# An antibody Fv against a molybdopterin synthase sulfur carrier

The target was the molybdopterin synthase sulfur carrier subunit from Prolixibacteraceae, a small protein that supplies sulfur for molybdenum cofactor synthesis.

Target sequence: MESTIQVTCFAGLKKYFAGELTLNLVLPTAYENVLEEMKRINPEATEILDSCRIAACQTFVPLKSLMTSDEPIFIVPPSSGG

Starting antibody Fv: VH: QVQLVQSGAEVKKPGSSVKVSCKASGYTLDLVFTHWVRQAPGQGLEWIGYIDAGRDYAEYNQKFKDKATITADESTNTAYMELSSLRSEDTAVYYCARGIFYIDYWGQGTLVTVSS VL: DIQMTQSPSTLSASVGDRVTITCSASSSVKYLHWYQQKPGKAPKLLIYTTTKLHSGVPARFSGSGSGTEFTLTISSLQPDDFATYYCHQHKFSSQTFGQGTKVEVK

Predicted structure:
Amino acid sequence: MESTIQVTCFAGLKKYFAGELTLNLVLPTAYENVLEEMKRINPEATEILDSCRIAACQTFVPLKSLMTSDEPIFIVPPSSGG
Amino acid sequence: QVQLVQSGAEVKKPGSSVKVSCKASGYTLDLVFTHWVRQAPGQGLEWIGYIDAGRDYAEYNQKFKDKATITADESTNTAYMELSSLRSEDTAVYYCARGIFYIDYWGQGTLVTVSS
Amino acid sequence: DIQMTQSPSTLSASVGDRVTITCSASSSVKYLHWYQQKPGKAPKLLIYTTTKLHSGVPARFSGSGSGTEFTLTISSLQPDDFATYYCHQHKFSSQTFGQGTKVEVK
């Protein structure tokens, strides 16, 4: 079943995406597939997205782990260019 | 059962340094940032900085960049903040706290008193 | 740095009152968070991301606002709500608390 996922982008990601966006994904899916869908939407963000972590429920999640619910997620690039 | 337990109160002389510990349980330090926040007696909250233990990277409030050093030891799941060149105006309760976009859990606080 | 100014600094209220605390930012912030602190205790999270109640926070608490102006509202003050409240803006390298609003017994 396809779910609507609320995604918040920070820092340098705002050059490539609105600060908030929605994605339609079939759950469950690996968190890394969120980044892959974002790359499909804007391929120019590929390099910065490859350095991003994803946070859900205030902790970073392993990108290969499964997203099983439609809770909001946050895409976190390296801070201060780091 | 997220918990942050800080080291005990310290009384220090001006010009010395202090290192406060913050032991995390219920999670590992690499999953979230650890922040340090101070509160002088009768005053508000002041953010000092955070550490991203997973990347071994600390960010500081510019005011504290030459005062505080934030570190973490993942093997003991403990964060540290060292304050140097202590002055009487550094007397405060120092909190560690966790969060990425907002702080959701706080340590109990460590009173550091700087007096002659 | 973004300065956060809370109003009022001190508020005297009675149980049952509707209490409103404001937080003004010196420039636009996207998300604002609210904390409650009682004497001798660490702060605790009330509201995150401007409007969302943290787990276990009573429904009488609410947050609103955008841009530079944000509010925390307690719809019917309870005895447990006499405390100091702080707003907090969070950008990874820049975080600022408001100076606090003390809510005390009238």

The site combined a hydrophobic patch (F10, A55, F74 and V76), the Q58–T59–F60 loop, the charged residues E20 and R53, and the C-terminal tail. Numbering runs sequentially along each chain, and residues without a chain label belong to the target. All structures and binding outcomes here were computed, and none was measured.

## The heavy-chain loops around F60 and Q58

Heavy-chain F33E+Y57F was predicted to be highly unfavorable for binding. Heavy-chain F33 had rested against F60, while heavy-chain Y57 only grazed S79 and S80. The candidate could not be placed reliably on the target. Replacing a ring with a charge beside F60 was a plausible cause, though untested alone.

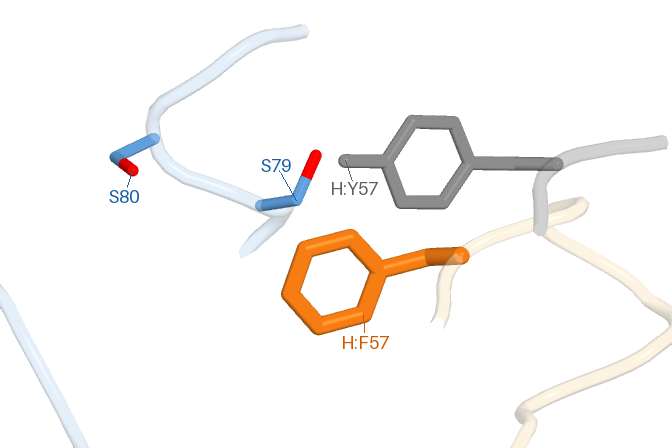
Heavy-chain Y57F near S79 and S80, with the old side chain gray, the new one orange and target residues blue. Here and below, any dashes link polar atoms that lie close in one sampled model; only those that persist from model to model count as bonds in the text.

Compared with the running best, still the starting design, heavy-chain D30N+D52N gave weaker predicted binding. Heavy-chain position 30 stayed peripheral, but position 52 traded its salt bridge with R53 for contact with F60, and heavy-chain F33 moved from F60 to F10. New contacts with A11 and Q58 apparently did not make up for the lost charge pairing.

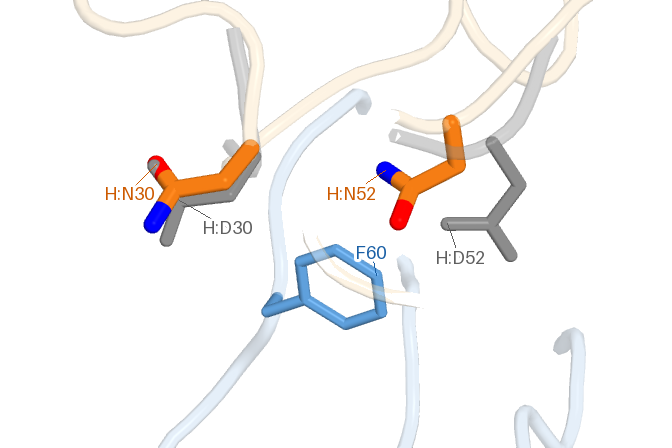
Heavy-chain D30N+D52N near F60, with the old binder laid onto the new pose.

The heavy-chain G99D+Y102N candidate was expected to lose much of its affinity. Heavy-chain G99 had brushed Q58, and heavy-chain Y102 had both lain against it and made a backbone hydrogen bond to it. No dependable pose emerged. Adding a charged side chain in place of glycine, or removing the ring, may have disturbed CDR-H3.

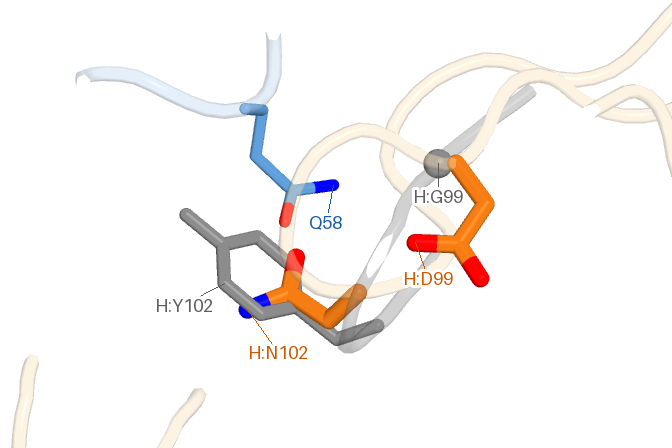
Heavy-chain G99D+Y102N near Q58, with the variant laid onto the earlier design's pose.

## The F10–F74 patch and its borders

Heavy-chain Y57K + light-chain Y31W was predicted to make a far better binder. Light-chain Y31 had hydrogen-bonded to E20, whereas the tryptophan lay against F10 and F74 in a shifted pose. Heavy-chain K57 made no lasting contact. Covering aromatic surface with a large ring was the likelier source of the gain, although the substitutions were not separated. Both were carried forward in the new running best.

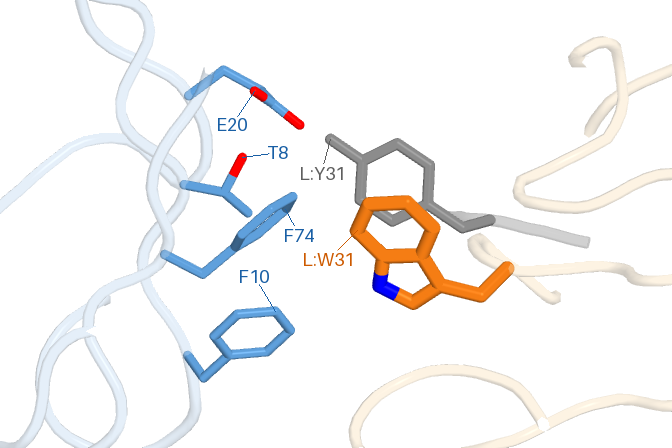
Light-chain Y31W with T8, F10, E20 and F74.

For heavy-chain I100L+F101Q, modelled affinity was lower than for the running best. The leucine preserved isoleucine's contacts with Q58, T59 and F60. Heavy-chain F101 had spanned F10, A55, F74 and V76, but glutamine retained only F74 and the backbone hydrogen bond to Q58. A polar amide seemed a poor cover for this nonpolar patch.

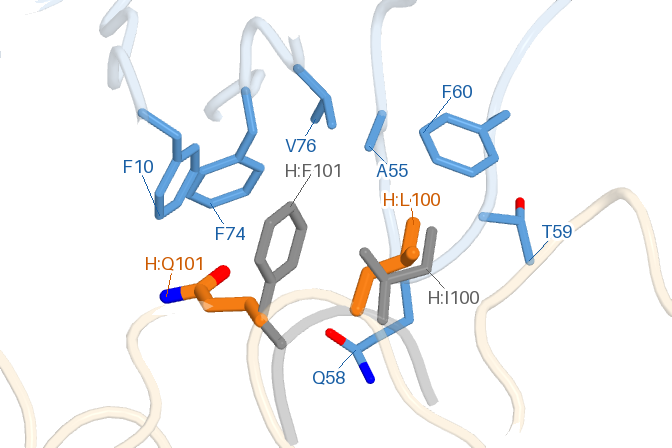
Heavy-chain I100L+F101Q with F10, A55, the Q58–F60 loop, F74 and V76.

Heavy-chain I100W + light-chain W31Q was computed to be strongly unfavorable, and no trustworthy pose was found. Tryptophan may have been too bulky for isoleucine's place against Q58, T59 and F60, while glutamine removed the ring that had covered F10 and F74. Either could have been responsible.

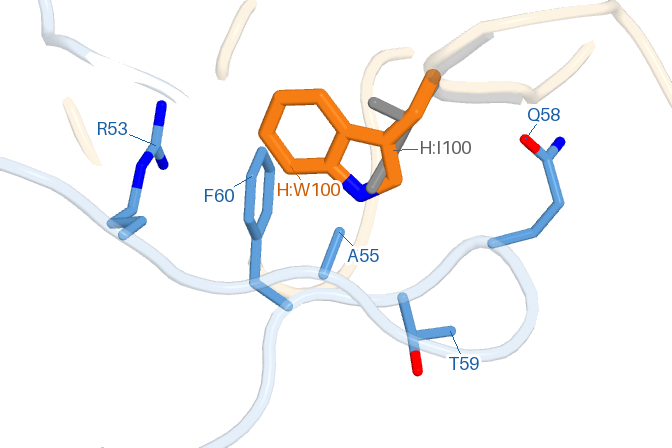
Heavy-chain I100W near R53, A55 and the Q58–F60 loop, with the variant laid onto the earlier design's pose.

Heavy-chain I100L + light-chain F92M was roughly equivalent to the running best in predicted binding, and was not kept. Leucine again reproduced the loop contacts. Methionine held on to F10 but gave up the phenylalanine's contacts with S80 and G81, suggesting that the hydrophobic contact mattered more. Leucine's apparent harmlessness also pointed to heavy-chain F101Q as the cause of the earlier decline.

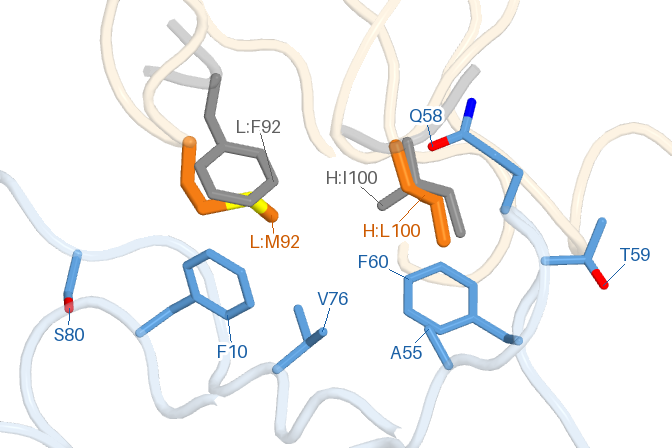
Heavy-chain I100L + light-chain F92M with F10, A55, the Q58–F60 loop, V76 and S80.

The heavy-chain R55T+F101W candidate was predicted to lose affinity. Heavy-chain R55, despite sitting near the like-charged R53, had packed against R53 and P78 and hydrogen-bonded to the S51 backbone. The short threonine only skimmed R53. Tryptophan kept most of phenylalanine's contacts but missed V76, so the cost could not be assigned to one substitution.

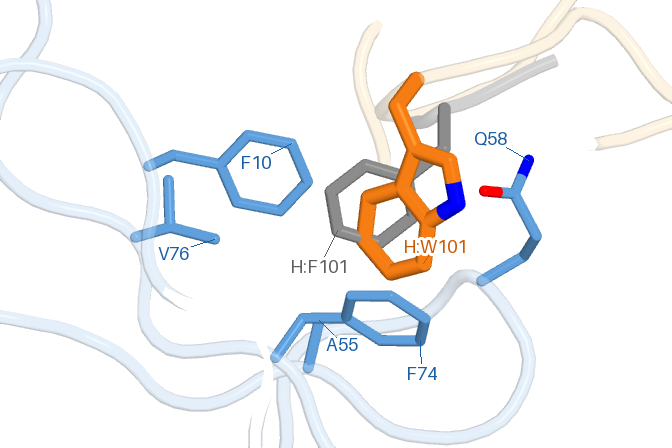
Heavy-chain F101W with F10, A55, Q58, F74 and V76.

Heavy-chain G99R+F101I was expected to leave a much poorer binder, and its placement was uncertain. Arginine may have crowded the glycine's position near Q58, and branched isoleucine may have fitted the hydrophobic patch less well than a flat ring.

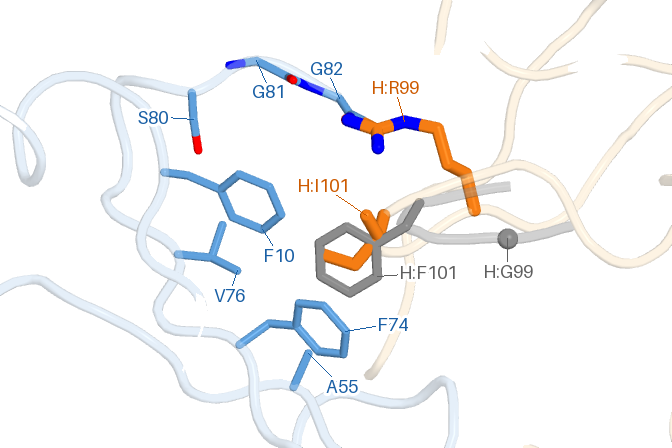
Heavy-chain G99R+F101I with F10, A55, F74, V76 and the S80–G82 tail.

With heavy-chain F101L + light-chain K91R, computed affinity fell below that of the running best. Leucine kept F10, F74 and the backbone bond to Q58 but no longer reached A55 or V76. Light-chain K91 had only grazed G81, and arginine found no steady partner. Hydrophobicity alone therefore seemed insufficient at heavy-chain position 101, where shape probably counted too.

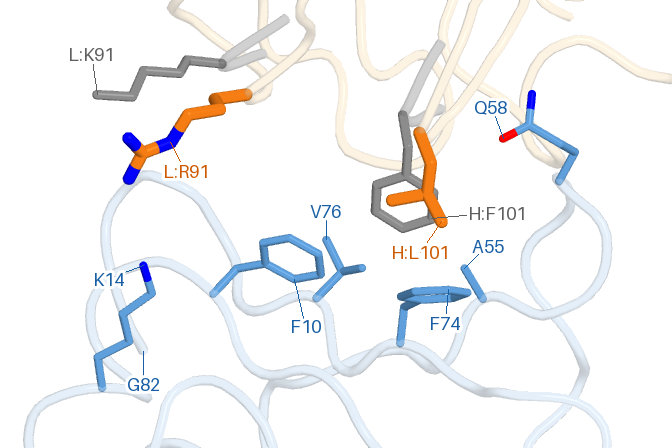
Heavy-chain F101L + light-chain K91R with F10, K14, A55, Q58, F74, V76 and G82.

## CDR-L3 and the neighboring heavy-chain loops

Heavy-chain D52Y + light-chain F92G was very unfavorable in the predictions. Tyrosine replaced the R53 salt bridge with a hydrogen bond and packed against F10, F60 and V76, while glycine lost the ring's contact with F10. The pose shifted, costing heavy-chain L31 its hold on T59 and F60 and heavy-chain R55 its bond to S51. The new contacts, including others with F10, F74 and P77, apparently could not replace the original arrangement.

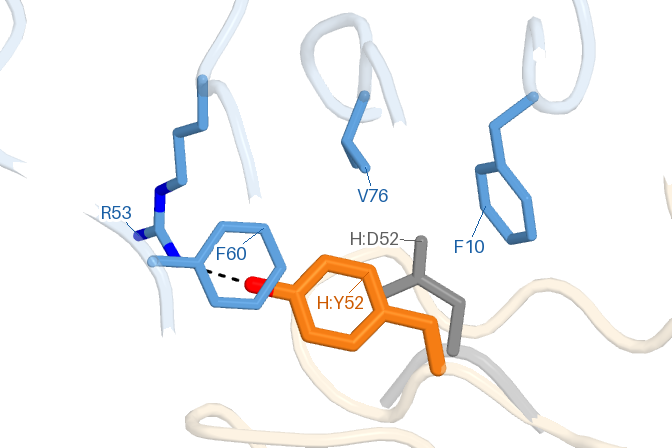
Heavy-chain D52Y with F10, R53, F60 and V76, with the old binder laid onto the new pose.

Heavy-chain D104N + light-chain F92S gave weaker modelled binding than the running best. Heavy-chain position 104 stayed at the fringe of Q58, but serine kept none of phenylalanine's contacts with F10, S80 and G81. Heavy-chain L31 also lost T59, and heavy-chain F101 lost A55. Set beside the methionine result, this suggested that light-chain position 92 needed a sizeable nonpolar side chain.

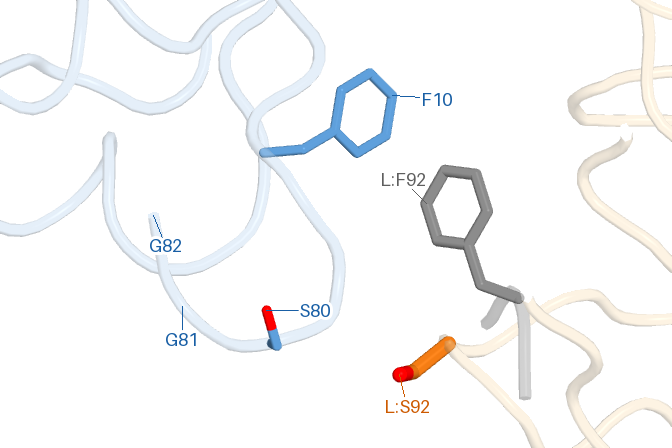
Light-chain F92S with F10 and the S80–G82 tail.

The heavy-chain R55K+F101Y candidate was expected to give up affinity. Lysine remained beside the positive R53 without arginine's contacts to S51 and P78. In a shifted pose, tyrosine touched Q58 and F74 but left F10, A55 and V76, perhaps because its hydroxyl suited the patch poorly. Heavy-chain I100 gained a backbone bond to Q58, seemingly too little to compensate.

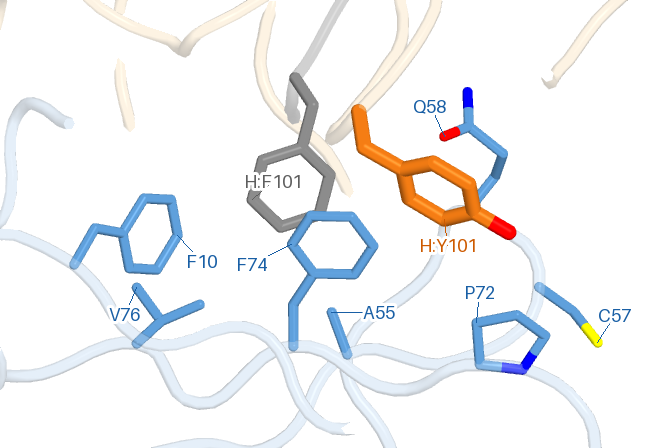
Heavy-chain F101Y with F10, A55, C57, Q58, P72, F74 and V76.

Light-chain K91L+Q95N was predicted to yield a better binder. Where lysine had merely brushed G81, leucine packed against F10, and neither residue at light-chain position 95 made steady contact. Extra hydrophobic cover on F10 was the likely benefit, though an indirect effect of the asparagine could not be excluded. Both substitutions entered the running best.

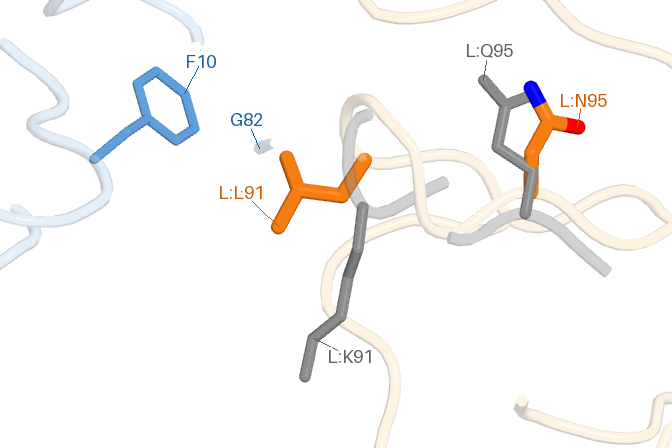
Light-chain K91L+Q95N with F10 and G82.

For heavy-chain F101Q+Y102P, predicted affinity was far lower than for the running best. Glutamine kept F74 but lost F10 and A55. Both positions lost their backbone hydrogen bonds to Q58, and heavy-chain I100 lost its contact there too. Proline has no amide hydrogen and restricts the backbone, so it may have distorted the loop. A new hydrogen bond from heavy-chain E59 to S79 did not offset the losses.

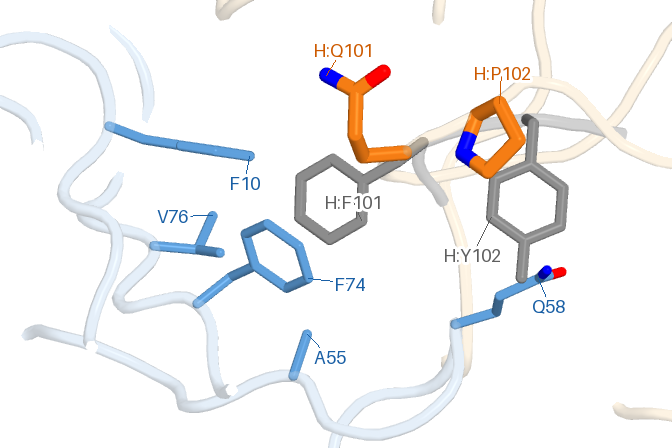
Heavy-chain F101Q+Y102P with F10, A55, Q58, F74 and V76.

## The interface as a whole

The best design carried heavy-chain Y57K and light-chain Y31W+K91L+Q95N. It was predicted to bind far better than the start, with a confidently modelled interface.

Final sequence: VH: QVQLVQSGAEVKKPGSSVKVSCKASGYTLDLVFTHWVRQAPGQGLEWIGYIDAGRDKAEYNQKFKDKATITADESTNTAYMELSSLRSEDTAVYYCARGIFYIDYWGQGTLVTVSS VL: DIQMTQSPSTLSASVGDRVTITCSASSSVKWLHWYQQKPGKAPKLLIYTTTKLHSGVPARFSGSGSGTEFTLTISSLQPDDFATYYCHQHLFSSNTFGQGTKVEVK

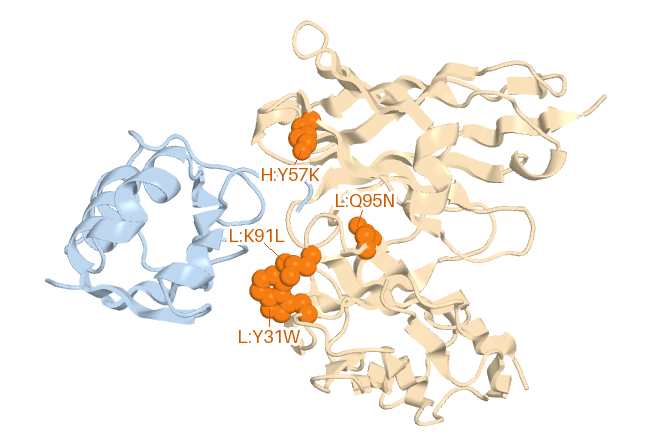
The final complex, with the target pale blue, the binder pale orange and side chains that differ from the start as orange spheres.

The predictions favored broad nonpolar cover of the hydrophobic patch. In the final model, heavy-chain F101 met F10, A55 and F74, light-chain W31 met F74, light-chain L91 met F10, and light-chain F92 met F10 and V76. Methionine appeared acceptable at light-chain position 92.

Along the Q58–F60 loop, they favored isoleucine or leucine at heavy-chain position 100, the F33 ring, and backbone hydrogen bonds from heavy-chain L31, F101 and Y102. At the polar edges, heavy-chain D52 paired with R53, heavy-chain R55 reached the S51 and P77 backbones, and light-chain K30 paired with E20.

With the caveat that all substitutions came in pairs, the predictions argued against replacing heavy-chain F101, D52 or R55, putting charge at heavy-chain 33 or 99, bulk at 100 or proline at 102, and shrinking light-chain 92 to glycine or serine.